# Side-chain preferences of a minibinder against a ribosome silencing factor

## The starting design

The target is the ribosome silencing factor of Parolsenella, and the binder is an 87-residue helical protein.

Target sequence: MTQPMDVAREAALAADAKKATDIVALDVRGLSDVADAIVVCTAANSRLASSVVDEVEDRLRSRFGLSALSVTGENDGPWVLADFGDVLVHVFSPEGRDYYRIERLWGDAPAIDVAFED

Starting binder sequence: MAVEEVLREAMEDPEFKEAMRRLVEAALRRRRGGFPRREFRRSFRRLRRAFRRAFASDPQYEYYFQQFVVLLERRIGLEEILRILRR

All structures and binding effects described here, however plausible, are computed rather than measured.

The binder sits on the target mainly through its third and fourth helices. Arginines on helix 3 pair with the target's Asp36, Asp83 and Asp86, while two phenylalanines lie against its acidic loop at Asp33 and Val34. Helix 4 crosses the target's strands at Trp79, Leu81 and Leu88 and reaches Tyr100, Ile102 and Trp106.

Mutations are always in the binder. Each variant is built on and compared with the working design, the best so far, and is carried forward only if it improves on it.

## The target's strands and acidic loop

Arg48His/Tyr63Asn/Val70Thr alters the binder's salt bridge to Asp83 and its packing against the target's Pro78, Trp79 and Ile102. Predicted affinity turns out lower, and no reliable pose emerges. Losing both charge and nonpolar surface could explain this, but the three effects cannot be separated.

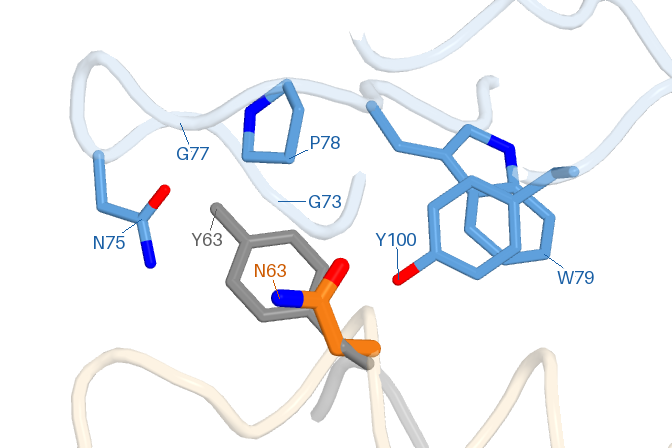
Tyr63Asn is overlaid on the earlier pose near the target's Asn75, Pro78 and Trp79, with the old side chain gray, the new one orange and target residues blue. Throughout, dashed lines are the polar contacts of just the one model drawn; the text goes by what most predictions agree on, which may be fewer bonds.

Arg37Lys replaces a side chain paired with the target's Asp36. The prediction marks it as probably a neutral change. Lysine keeps the salt bridge, suggesting that either cation serves here, and the working design retains arginine.

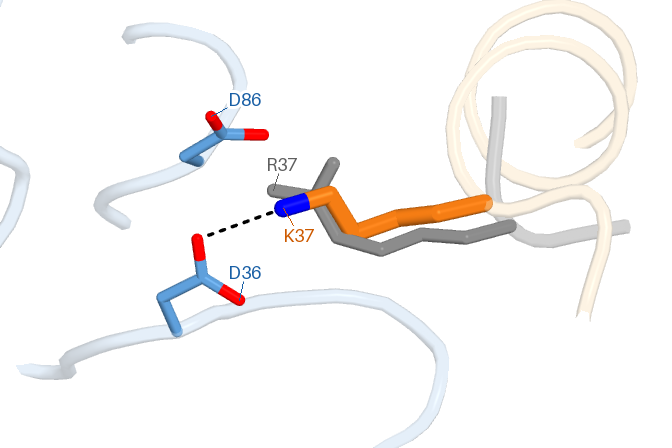
Arg37Lys is shown with the target's Asp36 and Asp86.

Leu72Asn changes a helix 4 residue that only grazes the target's Ser32, Asp33 and Val34. It is predicted to make the design bind worse, and the binder's placement becomes uncertain. Such faint contacts hardly explain the loss; leucine may support the binder's own helix.

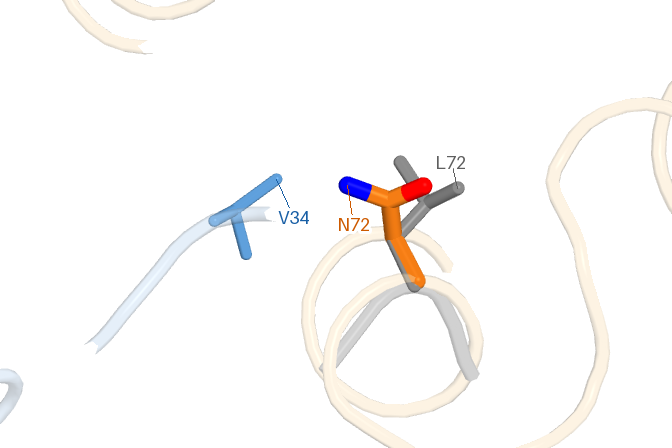
Leu72Asn is shown beside the target's Val34.

Arg30His/Arg41Trp/Pro59Ser replaces an arginine paired with the target's Asp33, another paired with Asp36 and Asp86 and hydrogen-bonded to the loop backbone, and a proline just reaching Asn75. Modelled with the target, this variant is seemingly a weaker binder, without a dependable pose. Removing two cations from an acidic surface is a plausible cause.

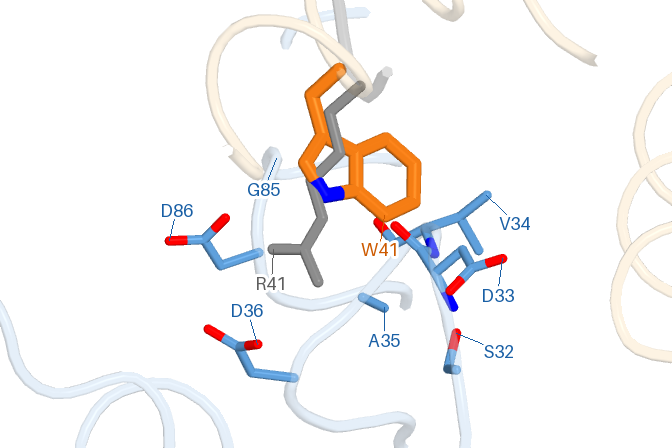
Arg41Trp is overlaid on the earlier pose near the target's Val34, Ala35, Asp36 and Asp86.

Arg48Asn acts alone on the salt bridge to the target's Asp83. Computed affinity comes out lower, and the complex is poorly defined. Asparagine is short and neutral, so this site probably needs reach, positive charge or both.

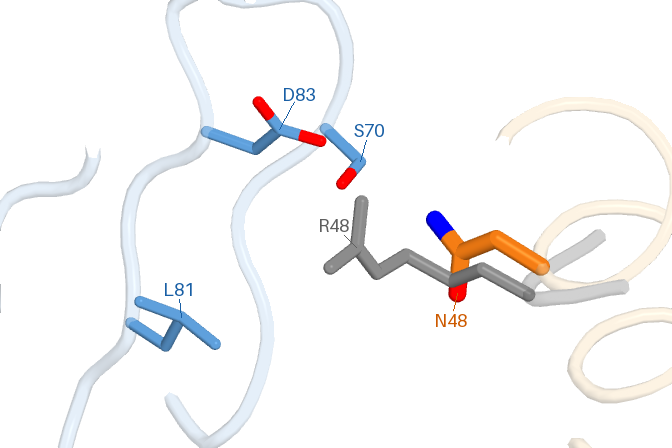
Arg48Asn is overlaid on the earlier pose near the target's Ser70, Leu81 and Asp83.

## Val34 and the surface around Trp79

Phe44His/Val70Leu/Glu73Gln changes a ring resting on the target's Val34, a valine against Trp79 and Ile102, and a glutamate hydrogen-bonded to His90. The model marks this as probably a worse binder and finds no convincing pose. A more polar ring or a bulkier aliphatic group may fit poorly, though no mutation is isolated.

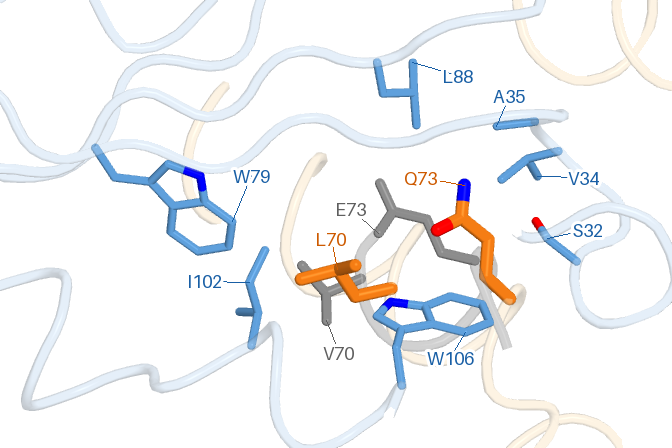
Glu73Gln and Val70Leu are overlaid on the earlier pose near the target's Val34, Trp79, Ile102 and Trp106.

Phe44Trp/Glu62Met/Gln66Phe replaces the same ring and two polar residues. Glu62 hydrogen-bonds to the target's Gly73 backbone, while Gln66 bonds to Thr72, Gly73 and Trp79 and lies against Leu81. The mutations are predicted to make the design bind far better, and all three enter the working design.

The pose shifts. The binder's Phe66 nestles among the target's Trp79, Leu81, Leu88, His90, Ile102 and Trp106. Met62 covers Trp79 and Leu81, and Trp44 spans Asp33 and Val34. The binder's Arg48, Tyr63 and Val69 gain packing partners, while its Arg30 and Phe35 leave Asp33. Burying this largely nonpolar patch probably outweighs the lost hydrogen bonds, although the credit belongs to the set.

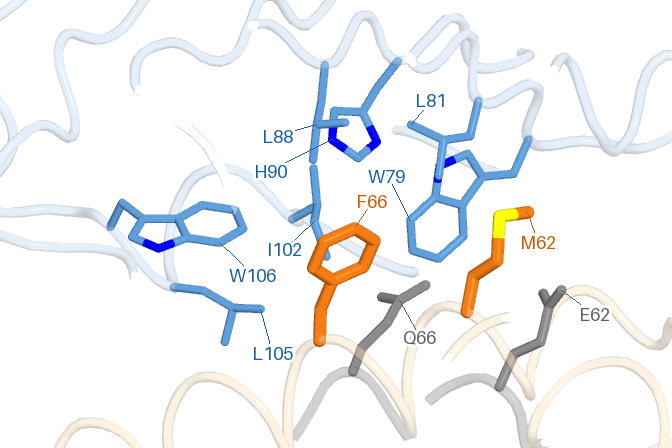
Gln66Phe and Glu62Met are shown near the target's Trp79, Leu81, Leu88 and Trp106, with the old binder overlaid on the new pose.

## The target's Asp33 and Asp36

Arg37Lys is now made in the shifted pose, where the arginine pairs with both Asp36 and Asp86 of the target. The modelled variant is seemingly a stronger binder and becomes the working design. Lysine keeps only the Asp36 bridge, so the contacts do not explain the gain. The same mutation was neutral earlier, suggesting that its value depends on context.

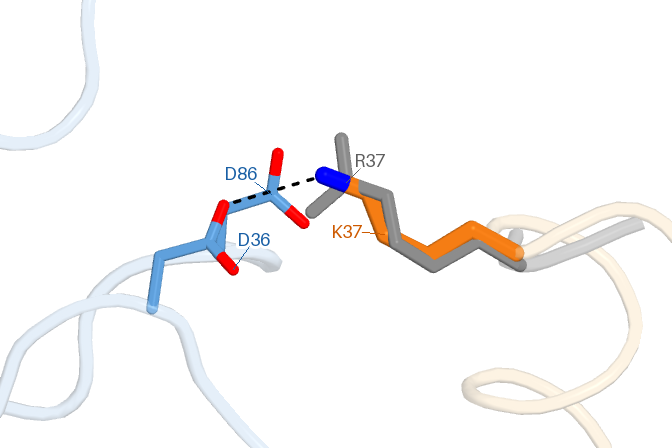
Arg37Lys is shown beside the target's Asp36 and Asp86.

Ala27Asn/Phe40Tyr/Arg83Glu changes a ring lying against the target's Asp33 and two residues without persistent target contacts. Predicted affinity turns out higher, and all three are carried forward. The binder's Tyr40 keeps the packing and adds a hydrogen bond to Asp33, its Asn27 brushes that residue, and its Glu83 stays out of contact. A hydroxyl donating to a carboxylate is an attractive explanation, but it is not tested alone.

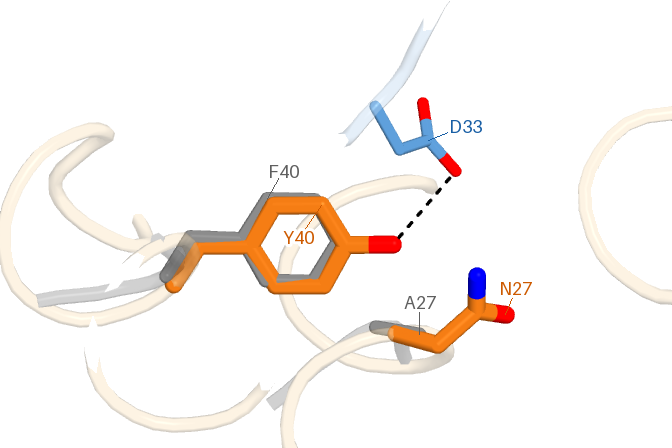
Phe40Tyr and Ala27Asn are shown with the target's Asp33.

## The nonpolar pocket and its charged surroundings

Arg31Ala/Arg52Glu/Phe66Asn changes an arginine with no lasting contact, another resting on the target's Thr72, and the ring in the pocket by Trp79. The prediction points to a far worse binder, with no trustworthy pose. Asparagine would leave the pocket underfilled, and the other mutations remove positive charge opposite an acidic target.

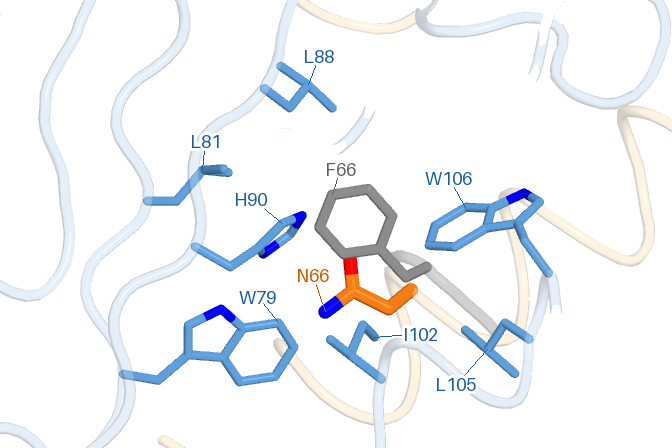
Phe66Asn is overlaid on the earlier pose among the target's Trp79, Leu81, Leu88, Ile102 and Trp106.

Arg41His/Arg48Ala/Phe66Asp replaces that ring together with the arginines paired with the target's Asp36, Asp86 and Asp83. The design is expected to bind far worse, and its position is unresolved. Burying a carboxylate among nonpolar groups is usually costly, and the missing salt bridges may add to the loss.

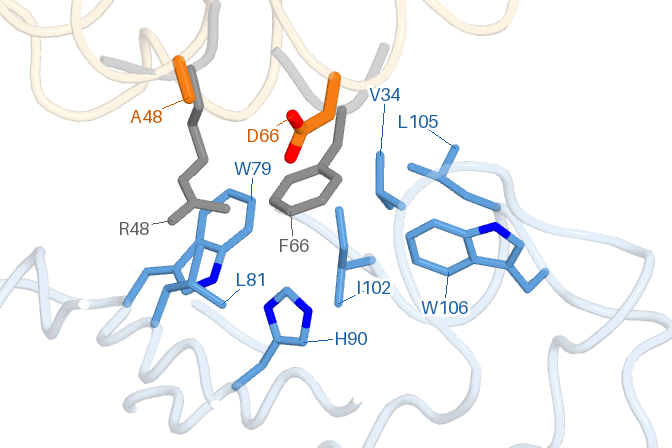
Phe66Asp and Arg48Ala are overlaid on the earlier pose near the target's Trp79, Leu81 and Trp106.

Lys37Asn/Arg52Asn/Asp58His alters contacts with the target's Asp36, Thr72 and Gly73 backbone, respectively. In the modelled complex, this variant appears a far weaker binder. Asn37 and His58 make no lasting contact, and Asn52 scarcely reaches Thr72. The binder's Arg30 regains Asp33, but its Tyr40 loses the hydrogen bond there. These peripheral contacts may together help to seat the binder.

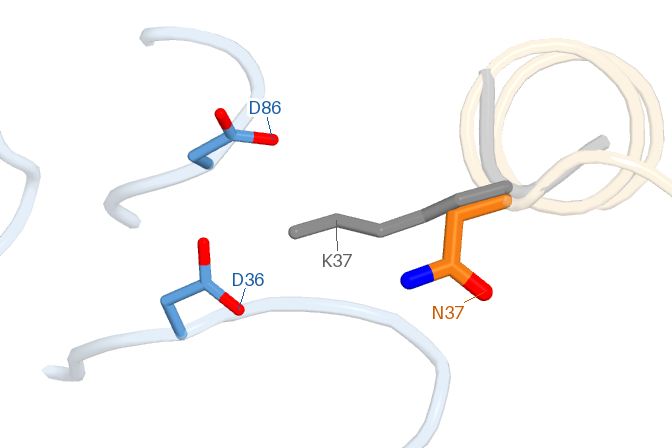
Lys37Asn is shown with the target's Asp36 and Asp86.

## The loop from Ser32 to Asp36

Lys37Glu/Arg41Ala/Glu73Arg changes both cations paired with the target's Asp36, and a glutamate that hydrogen-bonds to Ser32 and the Asp33 backbone despite the nearby like charge. Computed affinity is far lower, and no clear pose is found. Arg73 might complement Asp33, but any benefit is seemingly overwhelmed by losing Arg41 and placing an acid opposite Asp36.

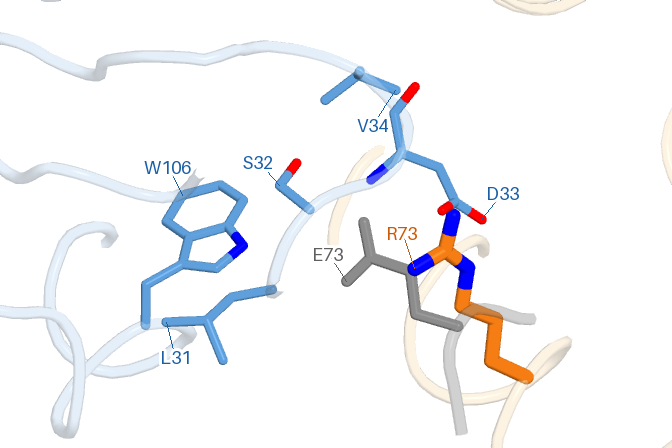
Glu73Arg is overlaid on the earlier pose near the target's Ser32, Asp33 and Val34.

Arg41Ser isolates the residue that lies along the target's Val34 and Ala35, bonds to the Ala35 backbone and pairs with Asp36 and Asp86. The model marks it as probably a far worse binder and cannot place it reliably. Arginine's length, charge and hydrogen-bond donors appear to matter together, consistent with the losses in variants carrying tryptophan, histidine or alanine here.

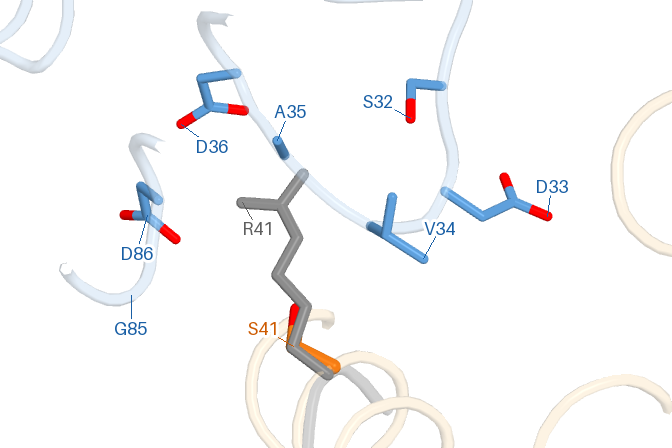
Arg41Ser is overlaid on the earlier pose near the target's Val34, Ala35, Asp36 and Asp86.

Trp44Tyr/Arg52Lys/Phe55Met changes the ring over the target's Asp33 and Val34, the arginine on Thr72 and a loop residue without steady contacts. The mutations are predicted to make the design bind worse. Tyr44 keeps both partners, Lys52 only skims Thr72, and Met55 remains uninvolved. The binder's Tyr40 loses its hydrogen bond to Asp33 as its Arg30 pairs there, so a smaller ring may seat the loop differently.

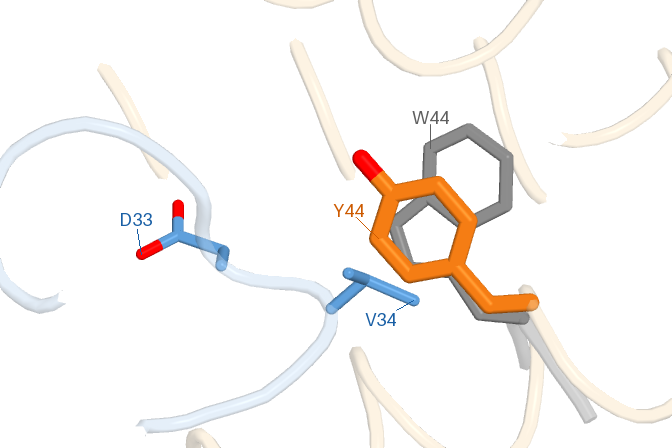
Trp44Tyr is shown against the target's Asp33 and Val34.

## The edges near Leu69 and Asp83

Arg45Gln/Glu73Gln/Arg74Met alters an arginine against the target's Leu69, the glutamate beside Ser32 and Asp33, and an arginine grazing Leu105. The modelled variant is seemingly a weaker binder. Gln45 makes only faint contacts and Met74 none that persist, while Gln73 bonds to the target's Leu31 and Asp33 backbone. Relieving the repulsion with Asp33 apparently does not offset the loss of two arginines.

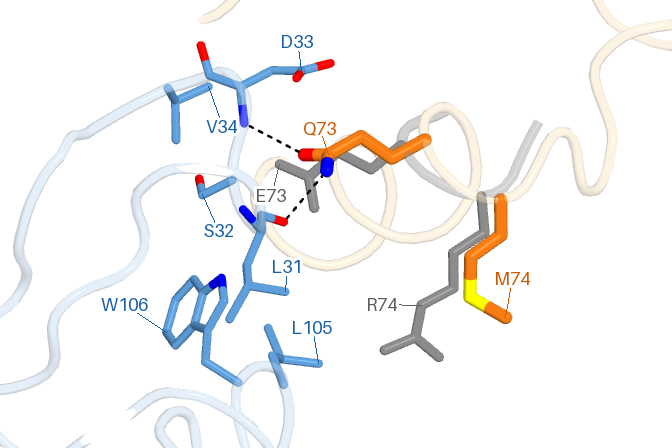
Glu73Gln and Arg74Met are shown near the target's Leu31, Ser32, Asp33 and Leu105.

Arg48Leu replaces a side chain that hydrogen-bonds to the target's Ser70, lies against Leu81 and pairs with Asp83. Predicted affinity turns out lower. Leu48 hardly reaches Leu81, and although the binder's Arg45 takes over the Asp83 bridge, its Val70 loses contact with Leu105. As with asparagine, a shorter neutral residue seems unable to span this mixed site.

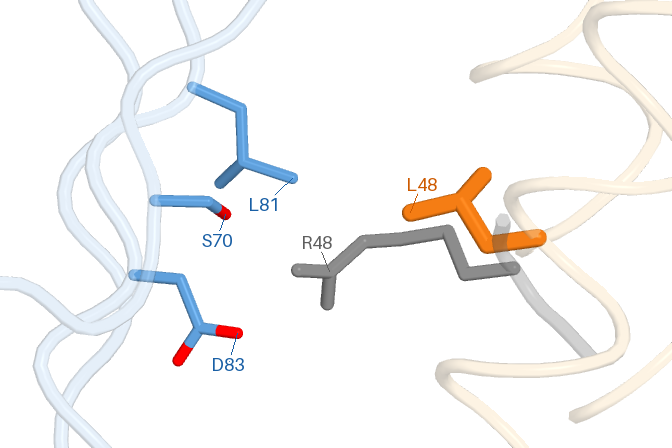
Arg48Leu is shown with the target's Ser70, Leu81 and Asp83.

## What the target favors

The best design overall carries Ala27Asn/Arg37Lys/Phe40Tyr/Phe44Trp/Glu62Met/Gln66Phe/Arg83Glu. It is predicted to bind far better than the starting design, through a confidently modelled interface.

Final binder sequence: MAVEEVLREAMEDPEFKEAMRRLVEANLRRRRGGFPKREYRRSWRRLRRAFRRAFASDPQYMYYFFQFVVLLERRIGLEEILEILRR

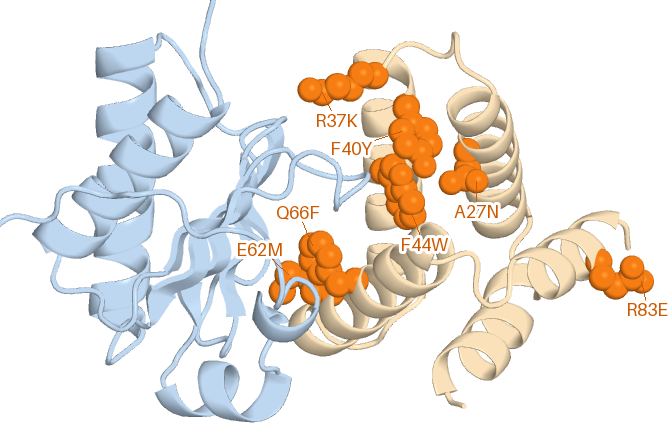
The whole final complex is shown with the target pale blue, the binder pale orange and side chains that differ from the start as orange spheres.

The predictions favor a nonpolar center on helix 4, with the binder's Phe66 in the pocket lined by the target's Trp79, Leu81, Leu88, Ile102 and Trp106, and Met62 alongside. Against the target's Asp33 and Val34, they favor large aromatics, namely Trp44 and a hydrogen-bonding Tyr40. These preferences all come from combined mutations.

Single mutations give firmer support to the binder's long cations: Arg41 for the target's Asp36, Asp86 and loop backbone, and Arg48 for its Ser70, Leu81 and Asp83. In the final pose, lysine is preferred to arginine at binder position 37. Leu72 also appears worth keeping, despite its faint contact at the start.

The predictions disfavor shortening or neutralizing the arginines at 41 and 48. More tentatively, they argue against small polar or acidic residues at 66, an acid at 37, and stripping away the peripheral contacts of the binder's Arg45, Arg52 and Asp58.